User: The target is a phosphoesterase from Bacteroidota.

Target sequence: MQIGILSDTHGFLPEDVYNFFKNCDEIWHAGDIGDIKIITNLNKIANTIAVYGNIDNNSIRLKLPDEIFFERNNLKIYLKHTIGYPNKYQNNALSKLIKYKPDIVVTGHSHILQIIYDKKYKWLFINPGAAGIYGPHNKITLVKLTLENAKIINAKIFEKEKTI

Starting nanobody, numbered sequentially: QVQLQESGGGLVQAGGSLRLSCAASGSISGINSVGWYRQAPGKQRELVAHSFSGGFLDYADSVKGRFTISRDNAKNTVYLQMNSLKPEDTAVYYCNAYRVSGDVPGERYWGQGTQVTVSS

In silico complex, binder last:
Amino acid sequence: MQIGILSDTHGFLPEDVYNFFKNCDEIWHAGDIGDIKIITNLNKIANTIAVYGNIDNNSIRLKLPDEIFFERNNLKIYLKHTIGYPNKYQNNALSKLIKYKPDIVVTGHSHILQIIYDKKYKWLFINPGAAGIYGPHNKITLVKLTLENAKIINAKIFEKEKTI
Amino acid sequence: QVQLQESGGGLVQAGGSLRLSCAASGSISGINSVGWYRQAPGKQRELVAHSFSGGFLDYADSVKGRFTISRDNAKNTVYLQMNSLKPEDTAVYYCNAYRVSGDVPGERYWGQGTQVTVSS
Repeated sequence: MQIGILSDTHGFLPEDVYNFFKNCDEIWHAGDIGDIKIITNLNKIANTIAVYGNIDNNSIRLKLPDEIFFERNNLKIYLKHTIGYPNKYQNNALSKLIKYKPDIVVTGHSHILQIIYDKKYKWLFINPGAAGIYGPHNKITLVKLTLENAKIINAKIFEKEKTI
Repeated sequence: QVQLQESGGGLVQAGGSLRLSCAASGSISGINSVGWYRQAPGKQRELVAHSFSGGFLDYADSVKGRFTISRDNAKNTVYLQMNSLKPEDTAVYYCNAYRVSGDVPGERYWGQGTQVTVSS
């Protein structure tokens, strides 16, 4: 199965998602959505699972959770906007992660693209970076993850320069 | 479609106890998490308790040690046991569920709410 992963749209959805995610079975949005219409547009491509982030207003927070524990292809996934990063996880997030033992951890917030296997805890850490134009990042990024037979097969990256 | 119906609200004396129930019906396959929120007049809706798939429980600091969330999966019902109630607990209490399914978009559902009033 192919999964589109993005975060930190901040009210802007790049047109590149329609081509890069066109064959995805599902989309995961790691929060800081900015405008609920972004979720509506992503759902036209594939079924979208999303969490809210720190900039999301009350109307978004009423429609979406802050964190999700779920499974796909016999792999355990944790999705939350802010958890920190390898060797610097937030204490409350880390305690849940150690007990849940996910195979894949997906987060946002930093606007920094990171795909790192955390050898200490044995999970794949993914921050897809920022898909939007607001923030300190220089590039718009998207991630496409391939899962097959309870394994993570690959992760493909889309990136382009952020135009101001 | 998921339908949620709260019951068990009412008027109770400070220091008393109350048990809220939330019955789920409709397309309930893929419900991943259930929870209780509350809203006092003029305030935003706030988390009270969550029960996540996998057995994780989360509570607001203001209710820790006094409130207990539980599930009866056979009845598709979520409970909130509220002990040592305070006037500050006065609010409309809302049940919610988040559905995560491969067949449809992820979606959160809300009940209509039940009023809890704690008199001093």

Expert: All structures and binding outcomes here are computed predictions, with no experiments behind them.

User: How is the favourability of binding affected by F52Y+P105L+E107Q+R108S?

Expert: It is predicted to fall sharply, so the starting design stays as the reference, our best so far. There, binder R108 hydrogen-bonds to the backbone of target R61 and L64. Serine probably cannot reach that far, but this design has no reliable bound model to check.

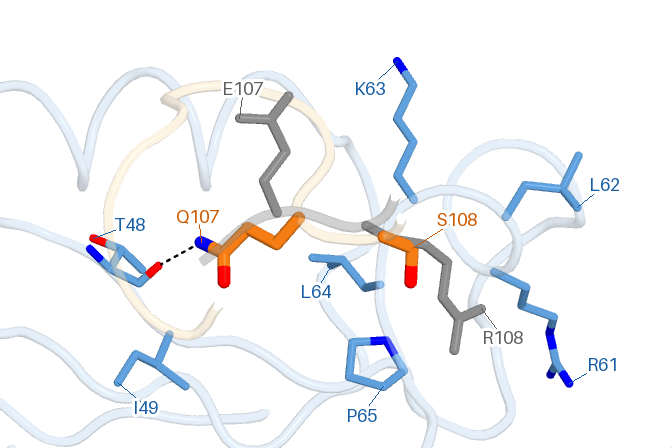
R108S and E107Q near target R61, K63 and L64, with old side chains gray, new ones orange and target residues blue. Dashes in these pictures mark polar contacts in a single prediction; the description keeps to bonds found in a majority of the models.

User: Would Y98R+V104Y make a stronger or a weaker candidate?

Expert: Much weaker, the prediction suggests. Binder Y98 rests against target P65 and I68, while binder V104 only grazes target N47. Arginine may suit that nonpolar patch poorly, though its placement is uncertain.

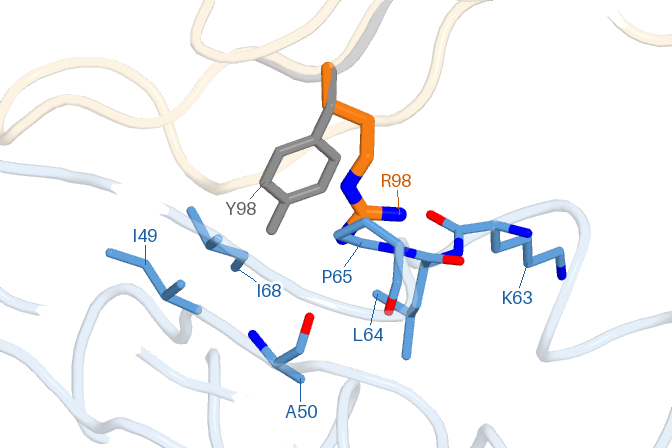
Y98R overlaid on the reference pose, near target P65 and I68.

User: How's binding affected by F52R+Y98L?

Expert: Very negatively, as modelled, with no dependable pose. Binder F52, in CDR2, lies against target E67 and F69. Arginine could in principle pair with the glutamate, but may lose the ring's packing. Its effect cannot be separated from that of Y98L.

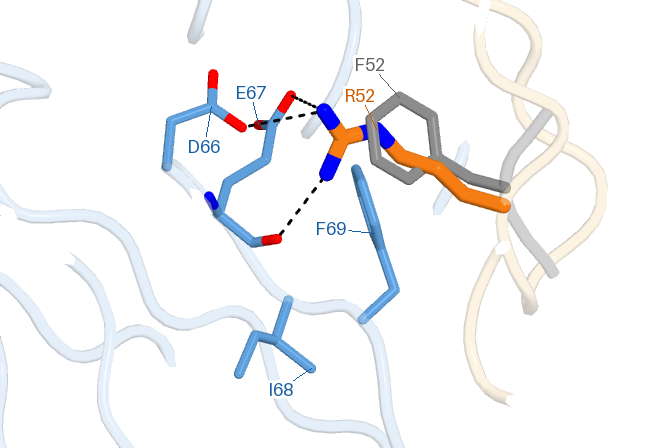
F52R beside target E67 and F69.

User: How does F56L+D58E fare against the reference?

Expert: About equally in the prediction, so it is not adopted. Binder L56 keeps the phenylalanine's contacts with target F69, K96 and K99, losing Y100. Binder E58, like the aspartate, forms a salt bridge with target K96 near the similarly charged E67. Preserving hydrophobicity and charge seems sufficient here.

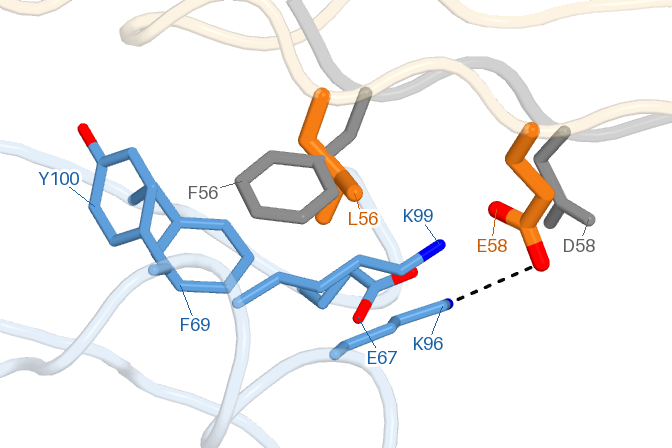
F56L and D58E with target E67, F69, K96, K99 and Y100.

User: Does F52R+D58L+P105L+G106E weaken or strengthen the grip?

Expert: It greatly weakens the predicted grip. D58L removes the charge that pairs with target K96, and F52R again removes the ring beside target F69. Either could matter, but no trustworthy pose emerges to distinguish among the substitutions.

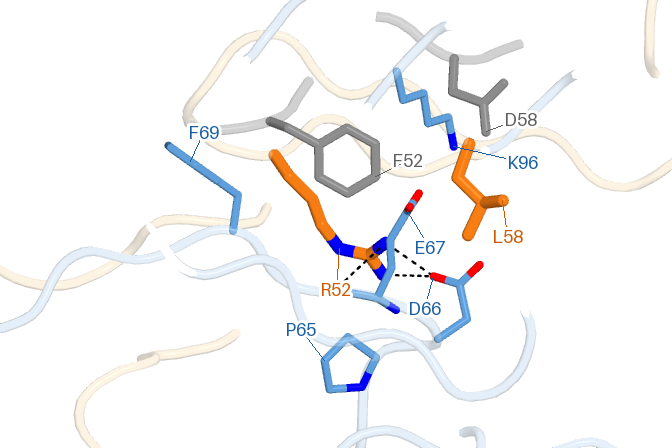
F52R and D58L near target E67, F69 and K96.

User: Should G30S+V104W be avoided?

Expert: Yes, computed binding drops steeply. Binder G30 has no steady target contact and V104 hardly meets target N47, so the old contacts don't explain this, and the new ones are unresolved.

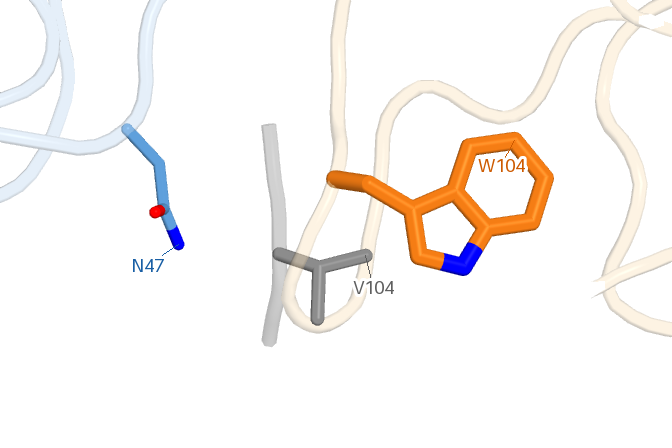
V104W beside target N47.

User: What happens to the favourability of binding with F56N+Y98F+E107D+R108E?

Expert: It goes far down in the prediction, leaving no clear pose. R108E puts an acid where arginine donates hydrogen bonds to target backbone carbonyls, which glutamate cannot do. F56N may also cost packing against target F69.

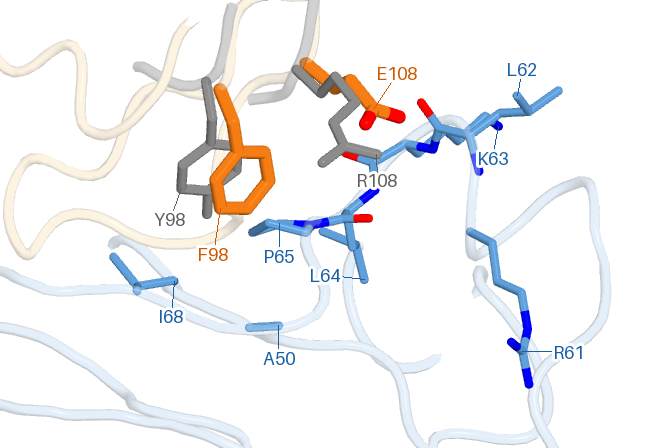
R108E and Y98F overlaid on the reference pose, near target R61, L64, P65 and I68.

User: Is F52V+Y98R+S101L+D103G a stronger or a weaker candidate?

Expert: Far weaker, by prediction. It replaces the binder rings that meet target F69 and P65 with a small side chain and a charged one. Lost packing is plausible, although the complex is too uncertain to confirm it.

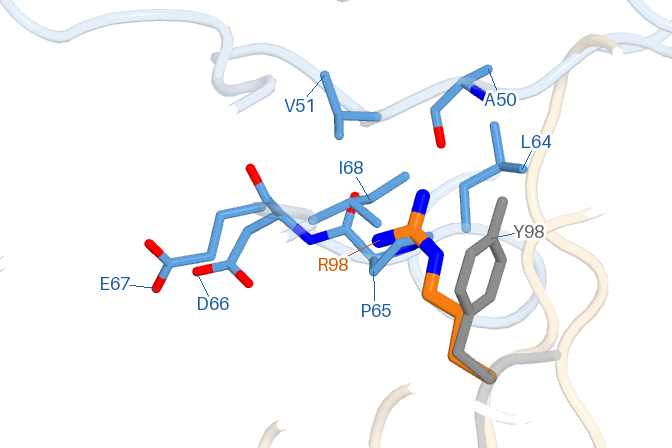
Y98R overlaid on the reference pose, among target L64, P65 and I68.

User: How's binding affected by V104S+G106L?

Expert: Positively, as modelled, and this design becomes the reference. Binder S104 gains a hydrogen bond to target N43, which valine's side chain cannot offer. Binder L106 loses glycine's backbone bond to target T48 and only brushes T48, I49 and L64. Elsewhere, binder V100 trades contact with target I49 for a backbone bond to target R72. Neither substitution can take sole credit.

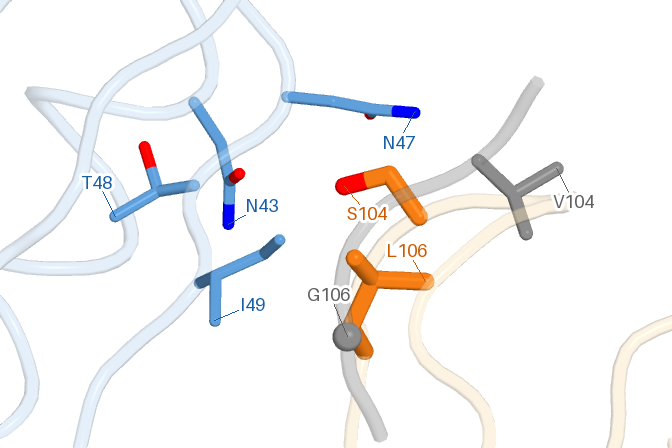
G106L and V104S with target N43, N47, T48 and I49.

User: How does Y98W+S104A fare against that reference?

Expert: It is predicted to fare much worse, with no settled pose. Alanine lacks the hydroxyl that can bond to target N43, and tryptophan may be too bulky beside target P65 and I68.

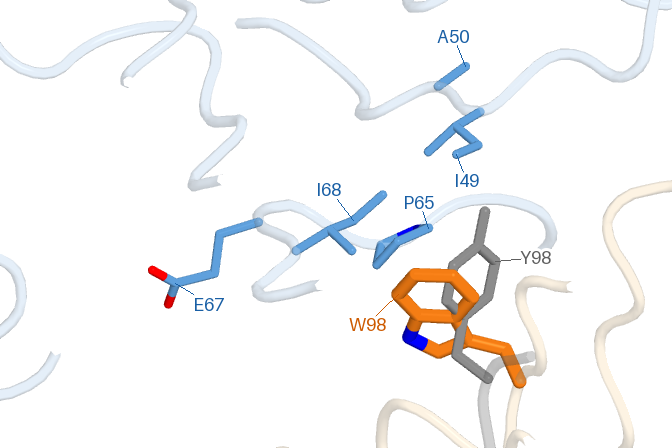
Y98W near target P65 and I68.

User: Does F52L+D58N loosen or tighten the grip?

Expert: It loosens the modelled grip. Binder L52 still contacts target E67 and F69, while binder N58 replaces the salt bridge with hydrogen bonds to target E67 and K96. Binder G102 and S104 also lose their bonds to target N47 and N43. Relieving repulsion near target E67 apparently fails to offset these changes.

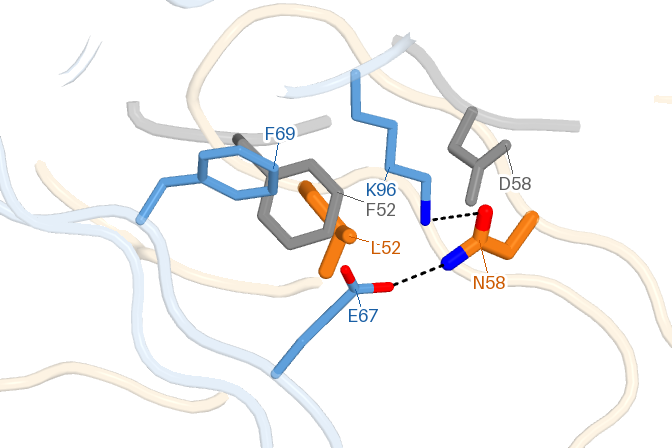
F52L and D58N with target E67, F69 and K96.

User: Should V100A+S104T+L106P+E107A be avoided?

Expert: Yes, expected binding falls a long way. Binder A100 touches target I49 but loses valine's contacts with F70 and R72. Binder T104 lacks the bond to target N43, and binder A107 leaves target K63. Proline's packing against target T48 and I49 seems too little compensation.

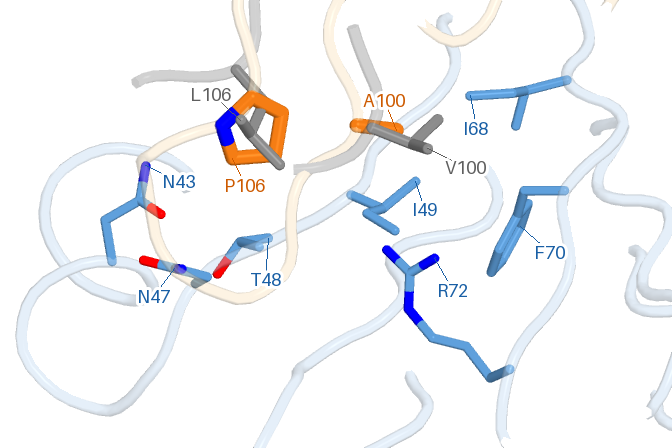
L106P and V100A near target T48, I49, F70 and R72.

User: How does I31L+S33T+Y98F+L106P affect the favourability of binding?

Expert: It goes down in the prediction. Binder positions 31 and 33 still make no steady contact, F98 keeps tyrosine's partners, and P106 sits against target T48 and I49. The cost may be indirect, since binder V100 loses target F70 and binder S104 loses target N43.

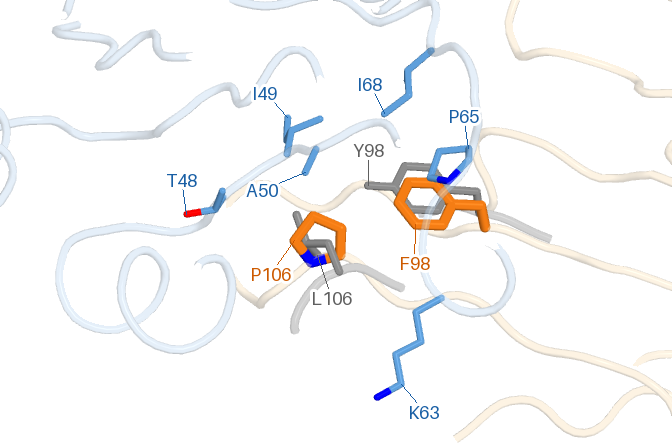
Y98F and L106P with target T48, I49, P65 and I68.

User: Would N32L+F52Y+F56E+G102L be a stronger or a weaker candidate?

Expert: Much weaker, as computed, and its placement is unreliable. Binder N32 hydrogen-bonds to the backbone of target F69, which a leucine side chain cannot do. F56E also brings charge toward that target ring, possibly a poor trade despite nearby lysines.

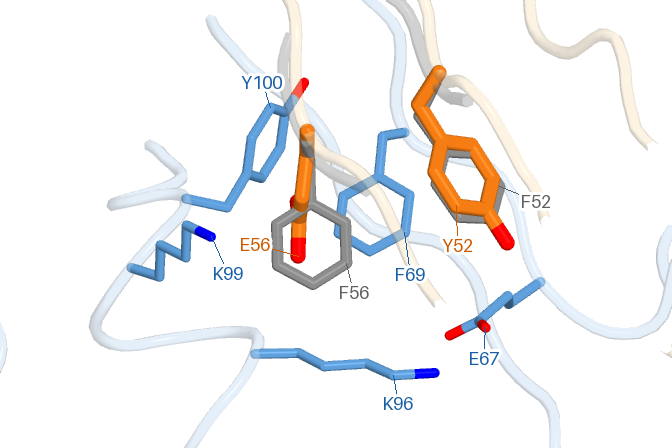
F56E and F52Y overlaid on the reference pose, near target E67, F69, K96 and K99.

User: How's binding affected by G30S+V100A+G102S+S104T?

Expert: Very negatively, by prediction, with no credible pose. V100A and S104T again appear together in a large loss, perhaps by weakening the contacts with target F70 and N43, but neither is tested alone.

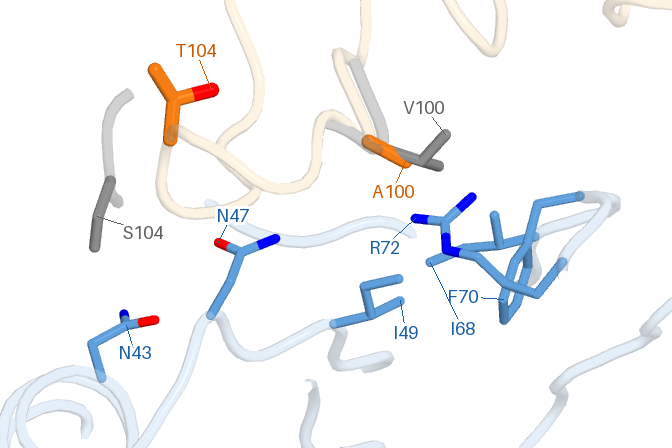
V100A and S104T near target N43, N47, F70 and R72.

User: How does G54T+Y98L+L106Q+E107K compare with the reference?

Expert: It fares better in the prediction and becomes the new reference. Binder T54 reaches target Y100, where glycine makes no steady contact. Binder Q106 replaces leucine's glancing contacts with a hydrogen bond to the backbone of target A50. Binder L98 still covers target P65 and I68, so a ring is not essential there. These gains may outweigh the losses, which include binder position 107's contact with target K63 and the bonds to target N43 and R72.

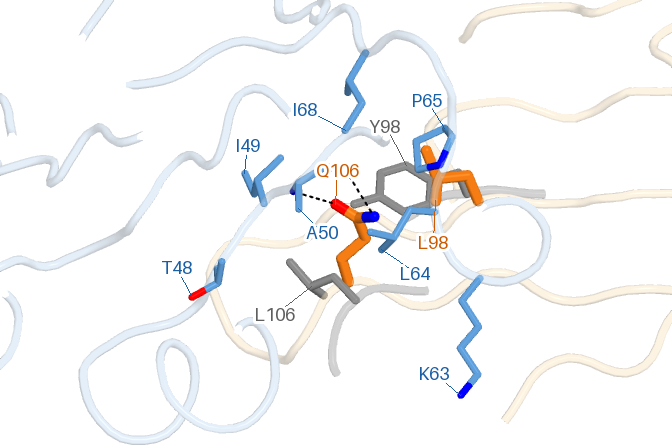
L106Q and Y98L with target A50, P65 and I68.

User: Does N32I+Q106L weaken or strengthen the grip?

Expert: It weakens the predicted grip severely. The hydrogen bonds to the backbone of target F69 and A50 both disappear, leaving isoleucine skimming target I68 and leucine against target I49. An earlier reference accommodates L106, which casts suspicion on N32I without isolating it.

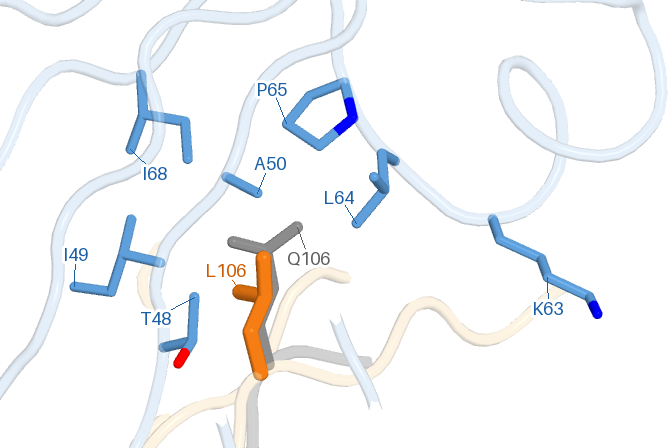
Q106L near target I49 and A50.

User: Should G102P+S104K be avoided?

Expert: No, it boosts predicted binding, and both substitutions are kept. Binder P102 rests against target R72, which glycine only grazes, and may also stiffen CDR3. Binder K104, like the reference's serine, scarcely reaches target N47, so contacts reveal no role for it.

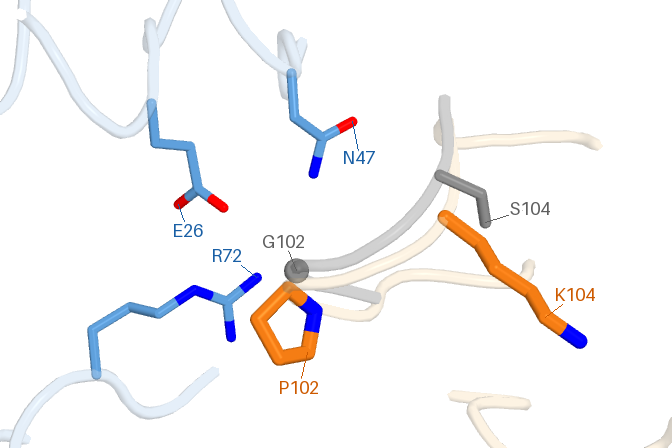
G102P and S104K with target E26, N47 and R72.

User: Which design is best overall?

Expert: This last one, predicted to bind far better than the start. It carries G54T+Y98L+G102P+V104K+G106Q+E107K.

Final sequence: QVQLQESGGGLVQAGGSLRLSCAASGSISGINSVGWYRQAPGKQRELVAHSFSTGFLDYADSVKGRFTISRDNAKNTVYLQMNSLKPEDTAVYYCNALRVSPDKPQKRYWGQGTQVTVSS

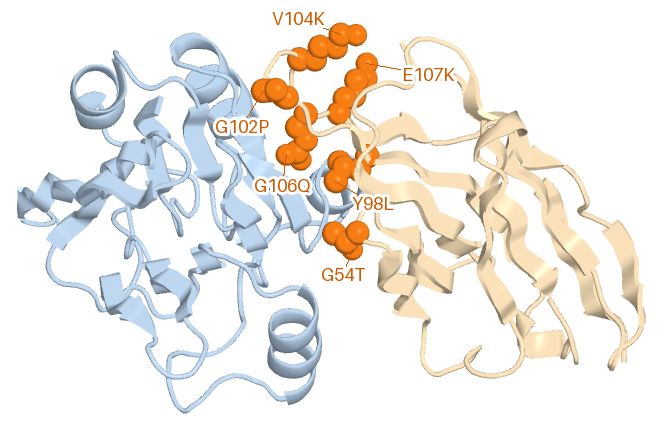
The final complex, with the target pale blue, the binder pale orange and side chains that differ from the start as orange spheres.

User: What does this target want from a binder?

Expert: The predictions favor side chains that hydrogen-bond to its exposed backbone: binder N32 to target F69, binder Q106 to target A50, binder R108 to target R61 and L64, and binder W110 to target L62.

They also favor packing around those bonds. Binder F52, T54 and F56 gather around target F69, and binder D58 pairs with target K96, with F56L+D58E an equivalent alternative. In CDR3, medium-sized nonpolar residues suit the surface: binder L98 on target P65 and I68, binder V100 on target I49 and I68, and binder P102 on target R72.

They disfavor designs that make binder position 32 nonpolar, replace F52 or R108, make 56 polar, neutralize 58, put arginine or tryptophan at 98, shrink 100, or place an aromatic at 104 or proline at 106. Since every design combines substitutions, each single-position preference remains an inference.